# Fitting a helical minibinder to an acidic carrier domain

The site on this target poses a mixed chemical problem: exposed hydrophobic side chains lie among many carboxylates. A binder has to cover the greasy surface while accommodating charged groups that are costly to take out of water. The target is a carrier domain-containing protein from Sphingomonadaceae, and the binder is a 92-residue helical minibinder.

Target sequence: MSTADQVMTIIAKQLKRDPSSVTLDLDLQEAGFESLDVIETVFEIEDQWDIDINFNANTASMEQFRTVADVVRLVDEAIAAKGAV

Starting binder sequence: NRVRRKLRRFLRRLLAEAAGGEGEESEEEGELIERYAPRFLRKVREFDYYAELRKRNPKRAPEAARIMAEIFNQMRDLVNEYKREVRALLAQ

This is the structural model for those sequences.
Amino acid sequence: MSTADQVMTIIAKQLKRDPSSVTLDLDLQEAGFESLDVIETVFEIEDQWDIDINFNANTASMEQFRTVADVVRLVDEAIAAKGAV
Amino acid sequence: NRVRRKLRRFLRRLLAEAAGGEGEESEEEGELIERYAPRFLRKVREFDYYAELRKRNPKRAPEAARIMAEIFNQMRDLVNEYKREVRALLAQ
Repeated sequence: MSTADQVMTIIAKQLKRDPSSVTLDLDLQEAGFESLDVIETVFEIEDQWDIDINFNANTASMEQFRTVADVVRLVDEAIAAKGAV
Repeated sequence: NRVRRKLRRFLRRLLAEAAGGEGEESEEEGELIERYAPRFLRKVREFDYYAELRKRNPKRAPEAARIMAEIFNQMRDLVNEYKREVRALLAQ
């Protein structure tokens, strides 16, 4: 499974929706993601890939954290940076 | 009260993962969860406030997003602190 497919599966599970209903352009807040859902999802991702997702690298990260595609991009970036411990 | 229940479930899940699976929760584990739950709840409520501001006020959305990022990083630090305390408790 691709990173995108795995992230979409995690998000679908958190939303209690069929994975087929989760698209890359899905707005997380409009889909019903509350703050705790975001936090749980990010930590599930961090545990799955043994990575750290950090929003303080630049101020635009959270402004660009709105859709499923944004989550996938952050995960891909963190995986690429993996190896720093 | 719904957020509080979700928080306790989240903290219990993290504890169970550290313990190698779901087992009986000890009194000490429950006390640790109760110690951290109010700290998490405060951060969740702050995050939710700014998430709503970002959604409803386009003029202030960049400010709200910046603050949300700060709060999320604080929550990440809090999760790591909690995980360390869980591991210390289980090692006793």

Nothing here is measured in a lab: every structure is computed, and every effect is called from a prediction. Each variant is built on the template, the best design so far, and its mutations are carried forward only if it does better. All mutations are in the binder.

## 1. Arg2Phe + Ala69Glu + Phe72Ala

With these mutations in place, the target is predicted to be engaged less well than by the template. No reliable pose emerges. In the template, Arg2 on helix 1 pairs with target Glu34, while on helix 3 Ala69 grazes target Phe55 and Met62, and Phe72 rests on target Ile39, Val42 and Phe55. Losing that ring is a plausible cause, but the three effects cannot be separated.

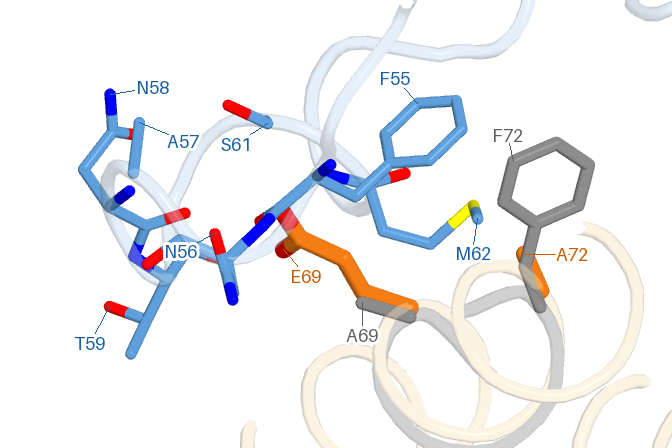
Phe72Ala and Ala69Glu, laid onto the earlier pose near target Phe55 and Met62, with old side chains gray, new ones orange and target residues blue. Only one of the repeated predictions is pictured each time, with dashes for its possible hydrogen bonds; a bond that most other predictions lack is treated as absent in the text.

## 2. Asn73Arg + Arg76Glu

If this pair is applied to helix 3, predicted binding stays about flat. Position 73 trades a hydrogen bond to the backbone of target Phe55 for packing on Asn56. Glu76 still touches target Phe43, but faces like charges at Glu46 and Asp52, where arginine forms salt bridges. The contacts do not explain why this reversal is tolerated.

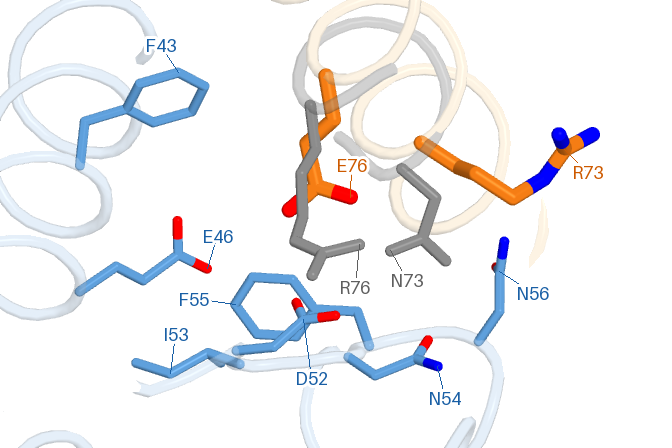
Arg76Glu and Asn73Arg with target Phe43, Glu46, Asp52, Phe55 and Asn56.

## 3. Val44Phe + Arg54Ala

This helix 2 pair improves predicted binding and gives a new template. Val44 hardly reaches target Ser35, Leu36 and Ile39, whereas phenylalanine lies against all three. Ala54 gives up hydrogen bonds to the target backbone but also removes a positive charge near target Arg66. The pose shifts, bringing binder Phe47 onto target Ile39 and Phe55. Better filling and less repulsion may both contribute.

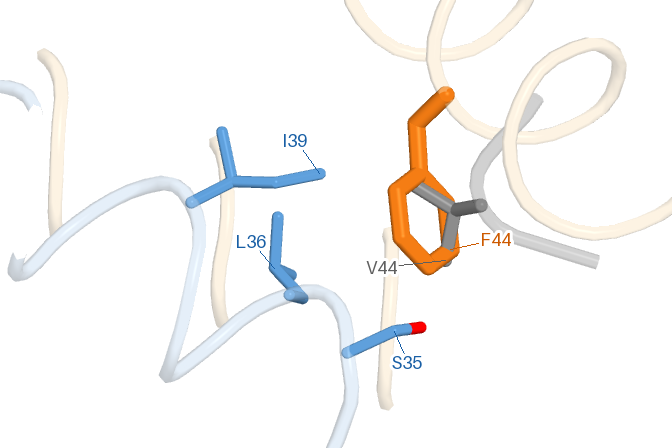
Val44Phe with target Ser35, Leu36 and Ile39.

## 4. Leu7Arg

Going by the model, Leu7Arg likely diminishes binding greatly. Leu7, on helix 1, sits against target Leu36, and with arginine there the complex has no dependable pose. A charged group probably suits this hydrophobic spot poorly, even on an acidic target.

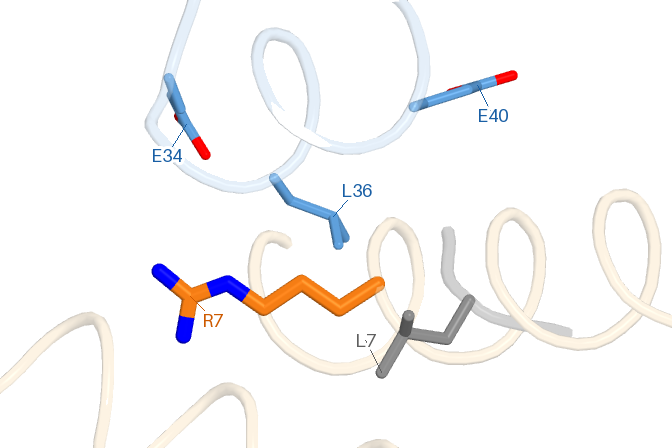
Leu7Arg with target Glu34, Leu36 and Glu40.

## 5. Phe10His + Phe72Asn

With these two substitutions, predicted affinity falls sharply. In the template, Phe10 on helix 1 covers target Glu40 and Phe43, and Phe72 covers target Ile39, Val42, Phe43 and Phe55. The variant cannot be placed with confidence. Smaller, polar replacements presumably leave the hydrophobic patch poorly covered, though the share of each is unknown.

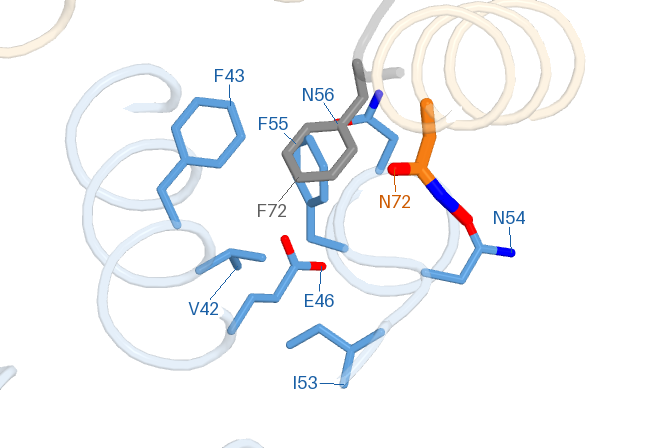
Phe72Asn with target Val42, Phe43, Glu46 and Phe55.

## 6. Arg13His

For Arg13His, the computed binding call is essentially unchanged. Arg13, on helix 1, forms a salt bridge with target Glu44 and a hydrogen bond with Gln14, but lies near the target's positive Lys13. Histidine keeps just a hydrogen bond to Glu44. Lost attraction and relieved repulsion may roughly cancel.

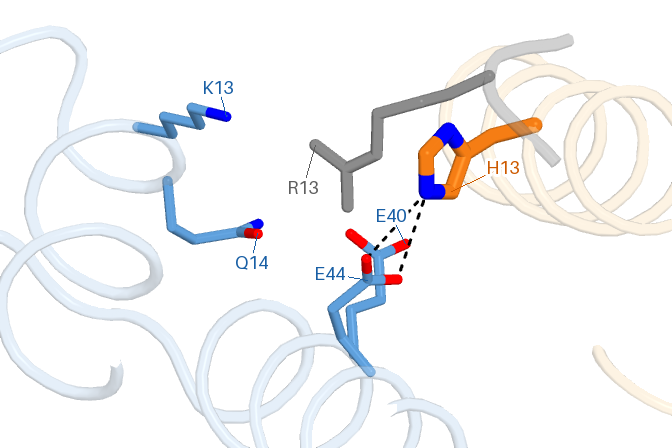
Arg13His with target Lys13, Gln14, Glu40 and Glu44.

## 7. Arg2Leu

With Arg2Leu in place, the target is predicted to be engaged about as well as by the template. The salt bridge to target Glu34 disappears, and leucine finds no lasting partner. This ion pair at the start of helix 1 seems to add little, perhaps because water competes for it.

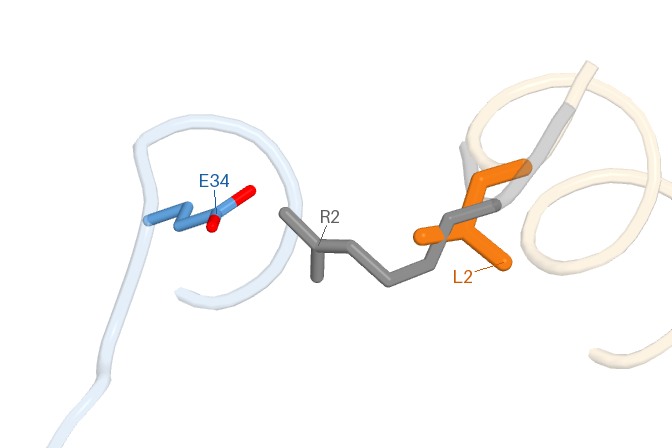
Arg2Leu with target Glu34.

## 8. Arg76Tyr

If Arg76 becomes tyrosine, predicted binding goes down. Arginine lies on target Phe43 and pairs with Glu46. Tyrosine packs against target Val42, Phe43 and Glu46, and hydrogen-bonds to Glu46, Asp52 and the Ile53 backbone. However, the pose shifts: binder Leu7 leaves target Leu36, and binder Phe44 and Phe47 leave target Ile39. Accommodating the ring appears to cost more elsewhere than it gains locally.

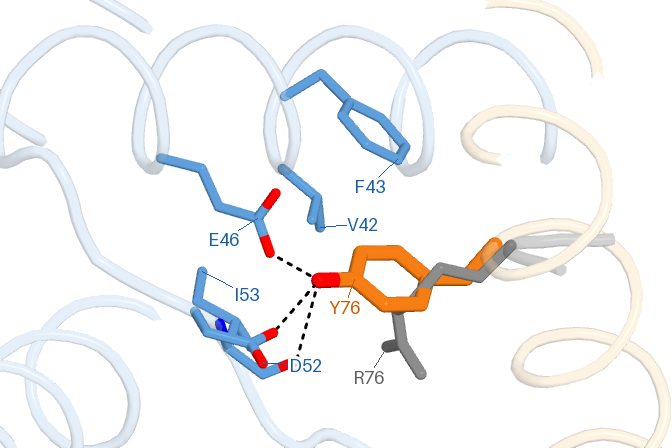
Arg76Tyr with target Val42, Phe43, Glu46, Asp52 and Ile53, the old binder laid onto the new pose.

## 9. Ala51Glu

Ala51Glu improves predicted binding by a large margin and joins the template. Alanine at this helix 2 position has no persistent contact, while glutamate reaches target Ser35 and accepts a hydrogen bond. Binder Ala65 also gains contact with target Thr59, and binder Met68 with target Phe55 and Ala60. The new bond may steady the binder against this loop.

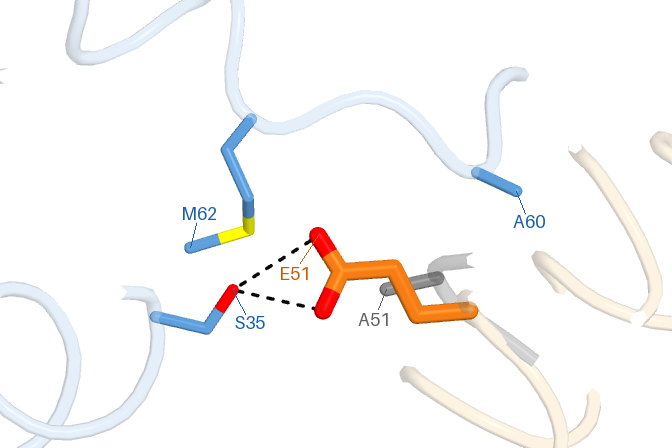
Ala51Glu with target Ser35, Ala60 and Met62.

## 10. Phe44Met + Ala61Arg + Phe72Tyr

The model suggests that this trio likely diminishes binding. Met44 keeps the ring's partners, target Ser35, Leu36 and Ile39. On helix 3, Arg61 makes no stable contact where alanine brushes target Ala60, and Tyr72 retains its packing and adds a hydrogen bond to target Glu46. Binder Ala65 and Met68 lose their contacts with target Thr59 and Phe55, respectively. That loosening may matter, but no single mutation can be blamed.

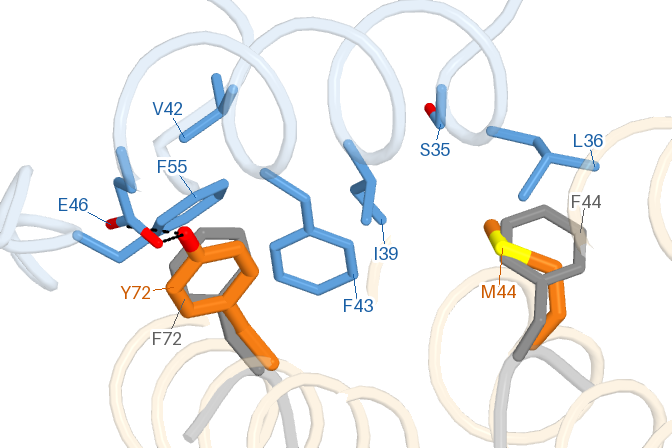
Phe72Tyr and Phe44Met with target Ser35, Leu36, Ile39, Phe43, Glu46 and Phe55.

## 11. Ala69Asn

With Ala69Asn, predicted affinity stays roughly put. Alanine touches target Phe55 and Ala57, and asparagine keeps only Phe55. There seems to be room for a modest polar side chain here, though the amide finds no hydrogen bond to the target.

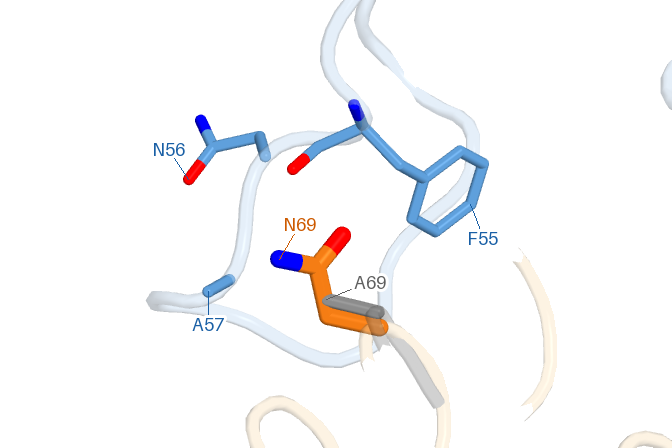
Ala69Asn with target Phe55, Asn56 and Ala57.

## 12. Arg2Lys

The computed call for Arg2Lys is no real change from the template. Lysine preserves the salt bridge with target Glu34. Since leucine fares similarly without it, position 2 appears fairly indifferent to charge.

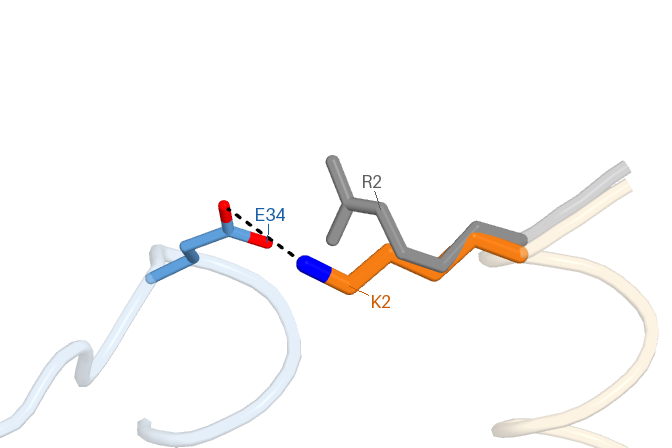
Arg2Lys with target Glu34.

## 13. Lys6Tyr

With Lys6Tyr in place, the target is predicted to be engaged far less well. Lys6, on helix 1, pairs with target Glu34 and Asp37 and lies on Leu36. Tyrosine packs on target Gln14, Leu36, Asp37 and Glu40 and hydrogen-bonds to Gln14 and Asp37, while binder Arg13 loses its bond to Gln14. A bulky neutral ring may crowd these carboxylates without compensating their charge.

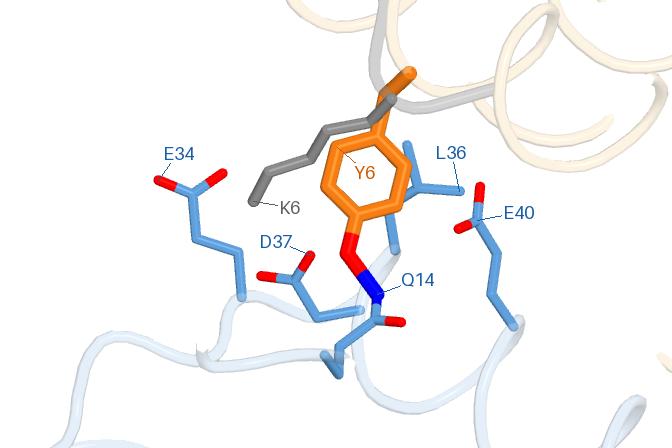
Lys6Tyr with target Gln14, Glu34, Leu36, Asp37 and Glu40.

## 14. Ala65Gly

If Ala65Gly is applied, predicted binding goes up, and the mutation is kept. Alanine on helix 3 presses against target Ala57, Thr59 and Ala60, whereas glycine only skims the loop. Binder Glu51 gains contact with target Ser61, binder Phe10 with target Glu44, and binder Arg9 moves away from the like charge of target Lys16. Removing the methyl group may let the binder settle more comfortably.

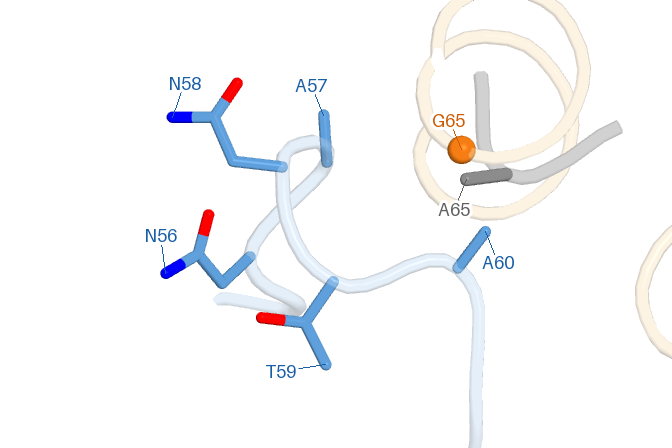
Ala65Gly with the target loop from Asn56 to Ala60.

## 15. Phe47Val + Arg76Ala

This pair severely impairs predicted binding. Binder Phe47 covers target Ile39, Phe55 and Met62, but valine only grazes Ser35. Ala76 loses all of arginine's contacts: packing on target Phe43, salt bridges to Glu46 and Asp52, and a hydrogen bond to the Ile53 backbone. The pose shifts too. Given variant 2, lost packing seems a likelier cause than lost charge, although neither mutation is tested alone.

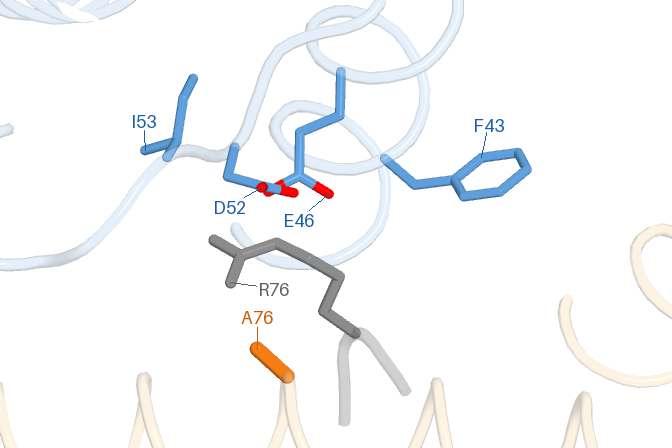
Arg76Ala with target Phe43, Glu46, Asp52 and Ile53.

## 16. Arg2Tyr + Lys6Ser + Glu17Lys

According to the model, this helix 1 trio likely enhances binding, so it enters the template. Tyr2 replaces a salt bridge with packing on target Glu34 and Asp37 and a hydrogen bond to Asp37. Ser6 gives up lysine's salt bridges and hydrogen-bonds to target Glu40, so a positive charge is not indispensable there. Lys17 turns repulsion from target Asp47 into a salt bridge and also bonds to Gln48. The gain belongs to the three together.

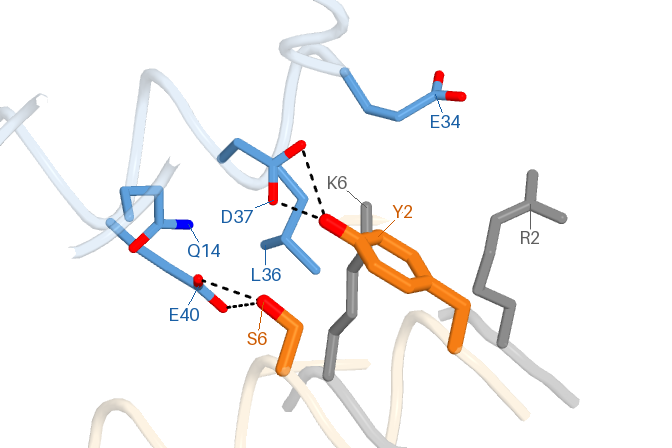
Lys6Ser and Arg2Tyr with target Glu34, Leu36, Asp37 and Glu40.

## 17. Arg13Tyr + Leu14Ile

With these neighboring helix 1 mutations, predicted affinity decreases. Tyr13 loses arginine's links to target Gln14 and Glu44, and Ile14 loses leucine's packing on target Asp47. Binder Val3 and Phe10 also slip off target Leu36 and Glu44, respectively. Histidine at 13 is tolerated and still reaches Glu44, so the cause may be losing that link entirely, the branching of isoleucine, or both.

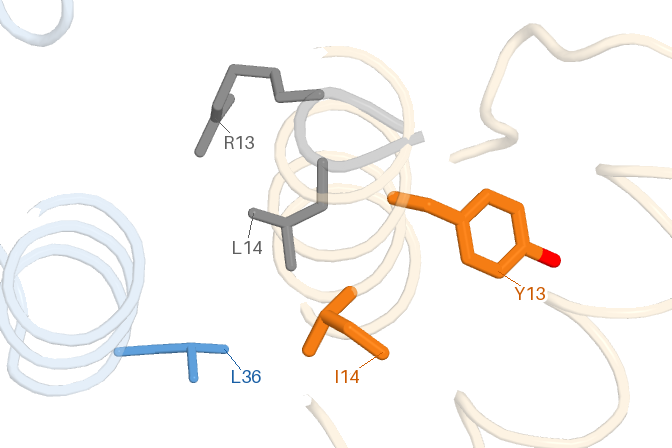
Arg13Tyr and Leu14Ile with target Leu36, the old binder laid onto the new pose.

## 18. Leu7Phe + Lys17Arg

For this pair, computed binding is greatly weakened. Phe7 still touches target Leu36 but loses the backbone hydrogen bond from position 7 to target Glu40. Arg17 pairs with target Glu44 and Asp47 and drops the bond to Gln48. Elsewhere, binder Tyr2 stops packing on target Asp37, and binder Phe40 on target Phe43. The larger ring may disturb the seating of helix 1, but its effect is not isolated.

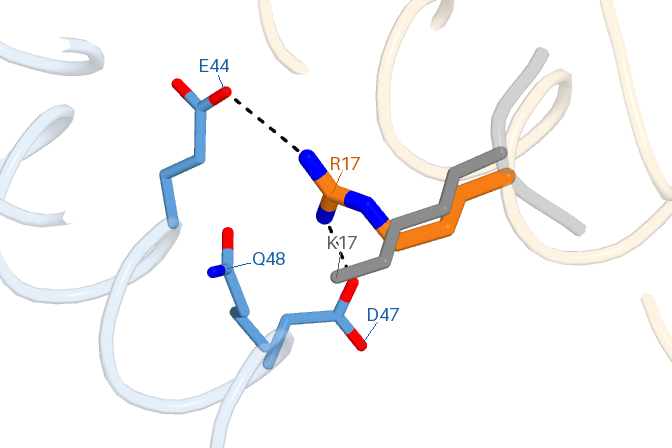
Lys17Arg with target Glu44, Asp47 and Gln48.

## 19. Lys17Leu

With Lys17Leu in place, the target is predicted to be engaged less well than by the template. Leucine scarcely reaches target Asp47 and can form neither lysine's salt bridge nor its hydrogen bond to Gln48. Binder Phe10 and Leu14 also lose packing on target Glu44 and Asp47, respectively. Lysine probably helps hold this stretch of helix against the acidic surface.

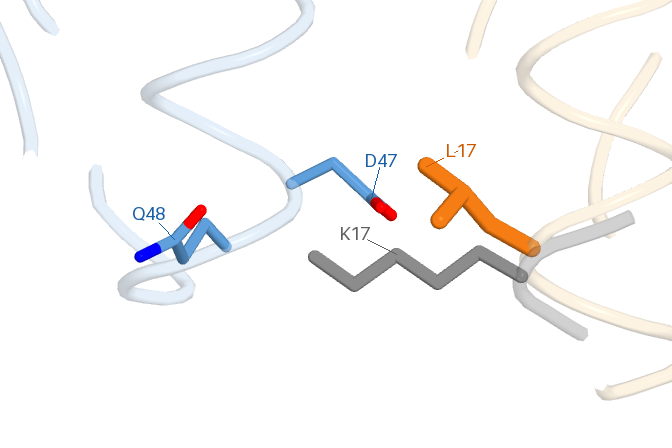
Lys17Leu with target Asp47 and Gln48.

## The resulting design and what the target asks for

The best design is variant 16, which carries Arg2Tyr + Lys6Ser + Glu17Lys + Val44Phe + Ala51Glu + Arg54Ala + Ala65Gly. Its modelled interface is confident, and it is predicted to bind far better than the starting design.

Final binder sequence: NYVRRSLRRFLRRLLAKAAGGEGEESEEEGELIERYAPRFLRKFREFDYYEELAKRNPKRAPEAGRIMAEIFNQMRDLVNEYKREVRALLAQ

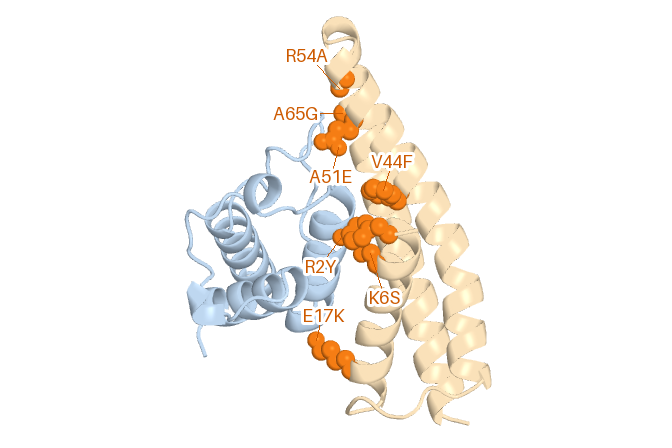
The whole final complex, with the target pale blue, the binder pale orange and side chains that differ from the start as orange spheres.

The predictions favor a well-fitted hydrophobic center. Binder Leu7 and Phe44 cover target Leu36, binder Phe44, Phe47 and Phe72 cover target Ile39, the last two also reach Phe55, and binder Phe10 lies on target Phe43. The evidence for these phenylalanines comes from combined mutations, so it supports them as a group.

Around that center, the predictions favor specific polar partners: glutamate at binder position 51 for target Ser35, lysine at 17 for target Asp47 and Gln48, and arginine or histidine at 13 for target Glu44. Glycine suits position 65, against the target loop. Arg76 is worth retaining, though its charge appears negotiable, and Tyr2 with Ser6 is favored in the company of Lys17.

The changes to avoid are arginine at binder position 7, tyrosine at 6 or 76, leucine at 17, and combinations that shrink the central rings. Extra local contacts are a poor guide here, since they can come at the expense of the fit elsewhere.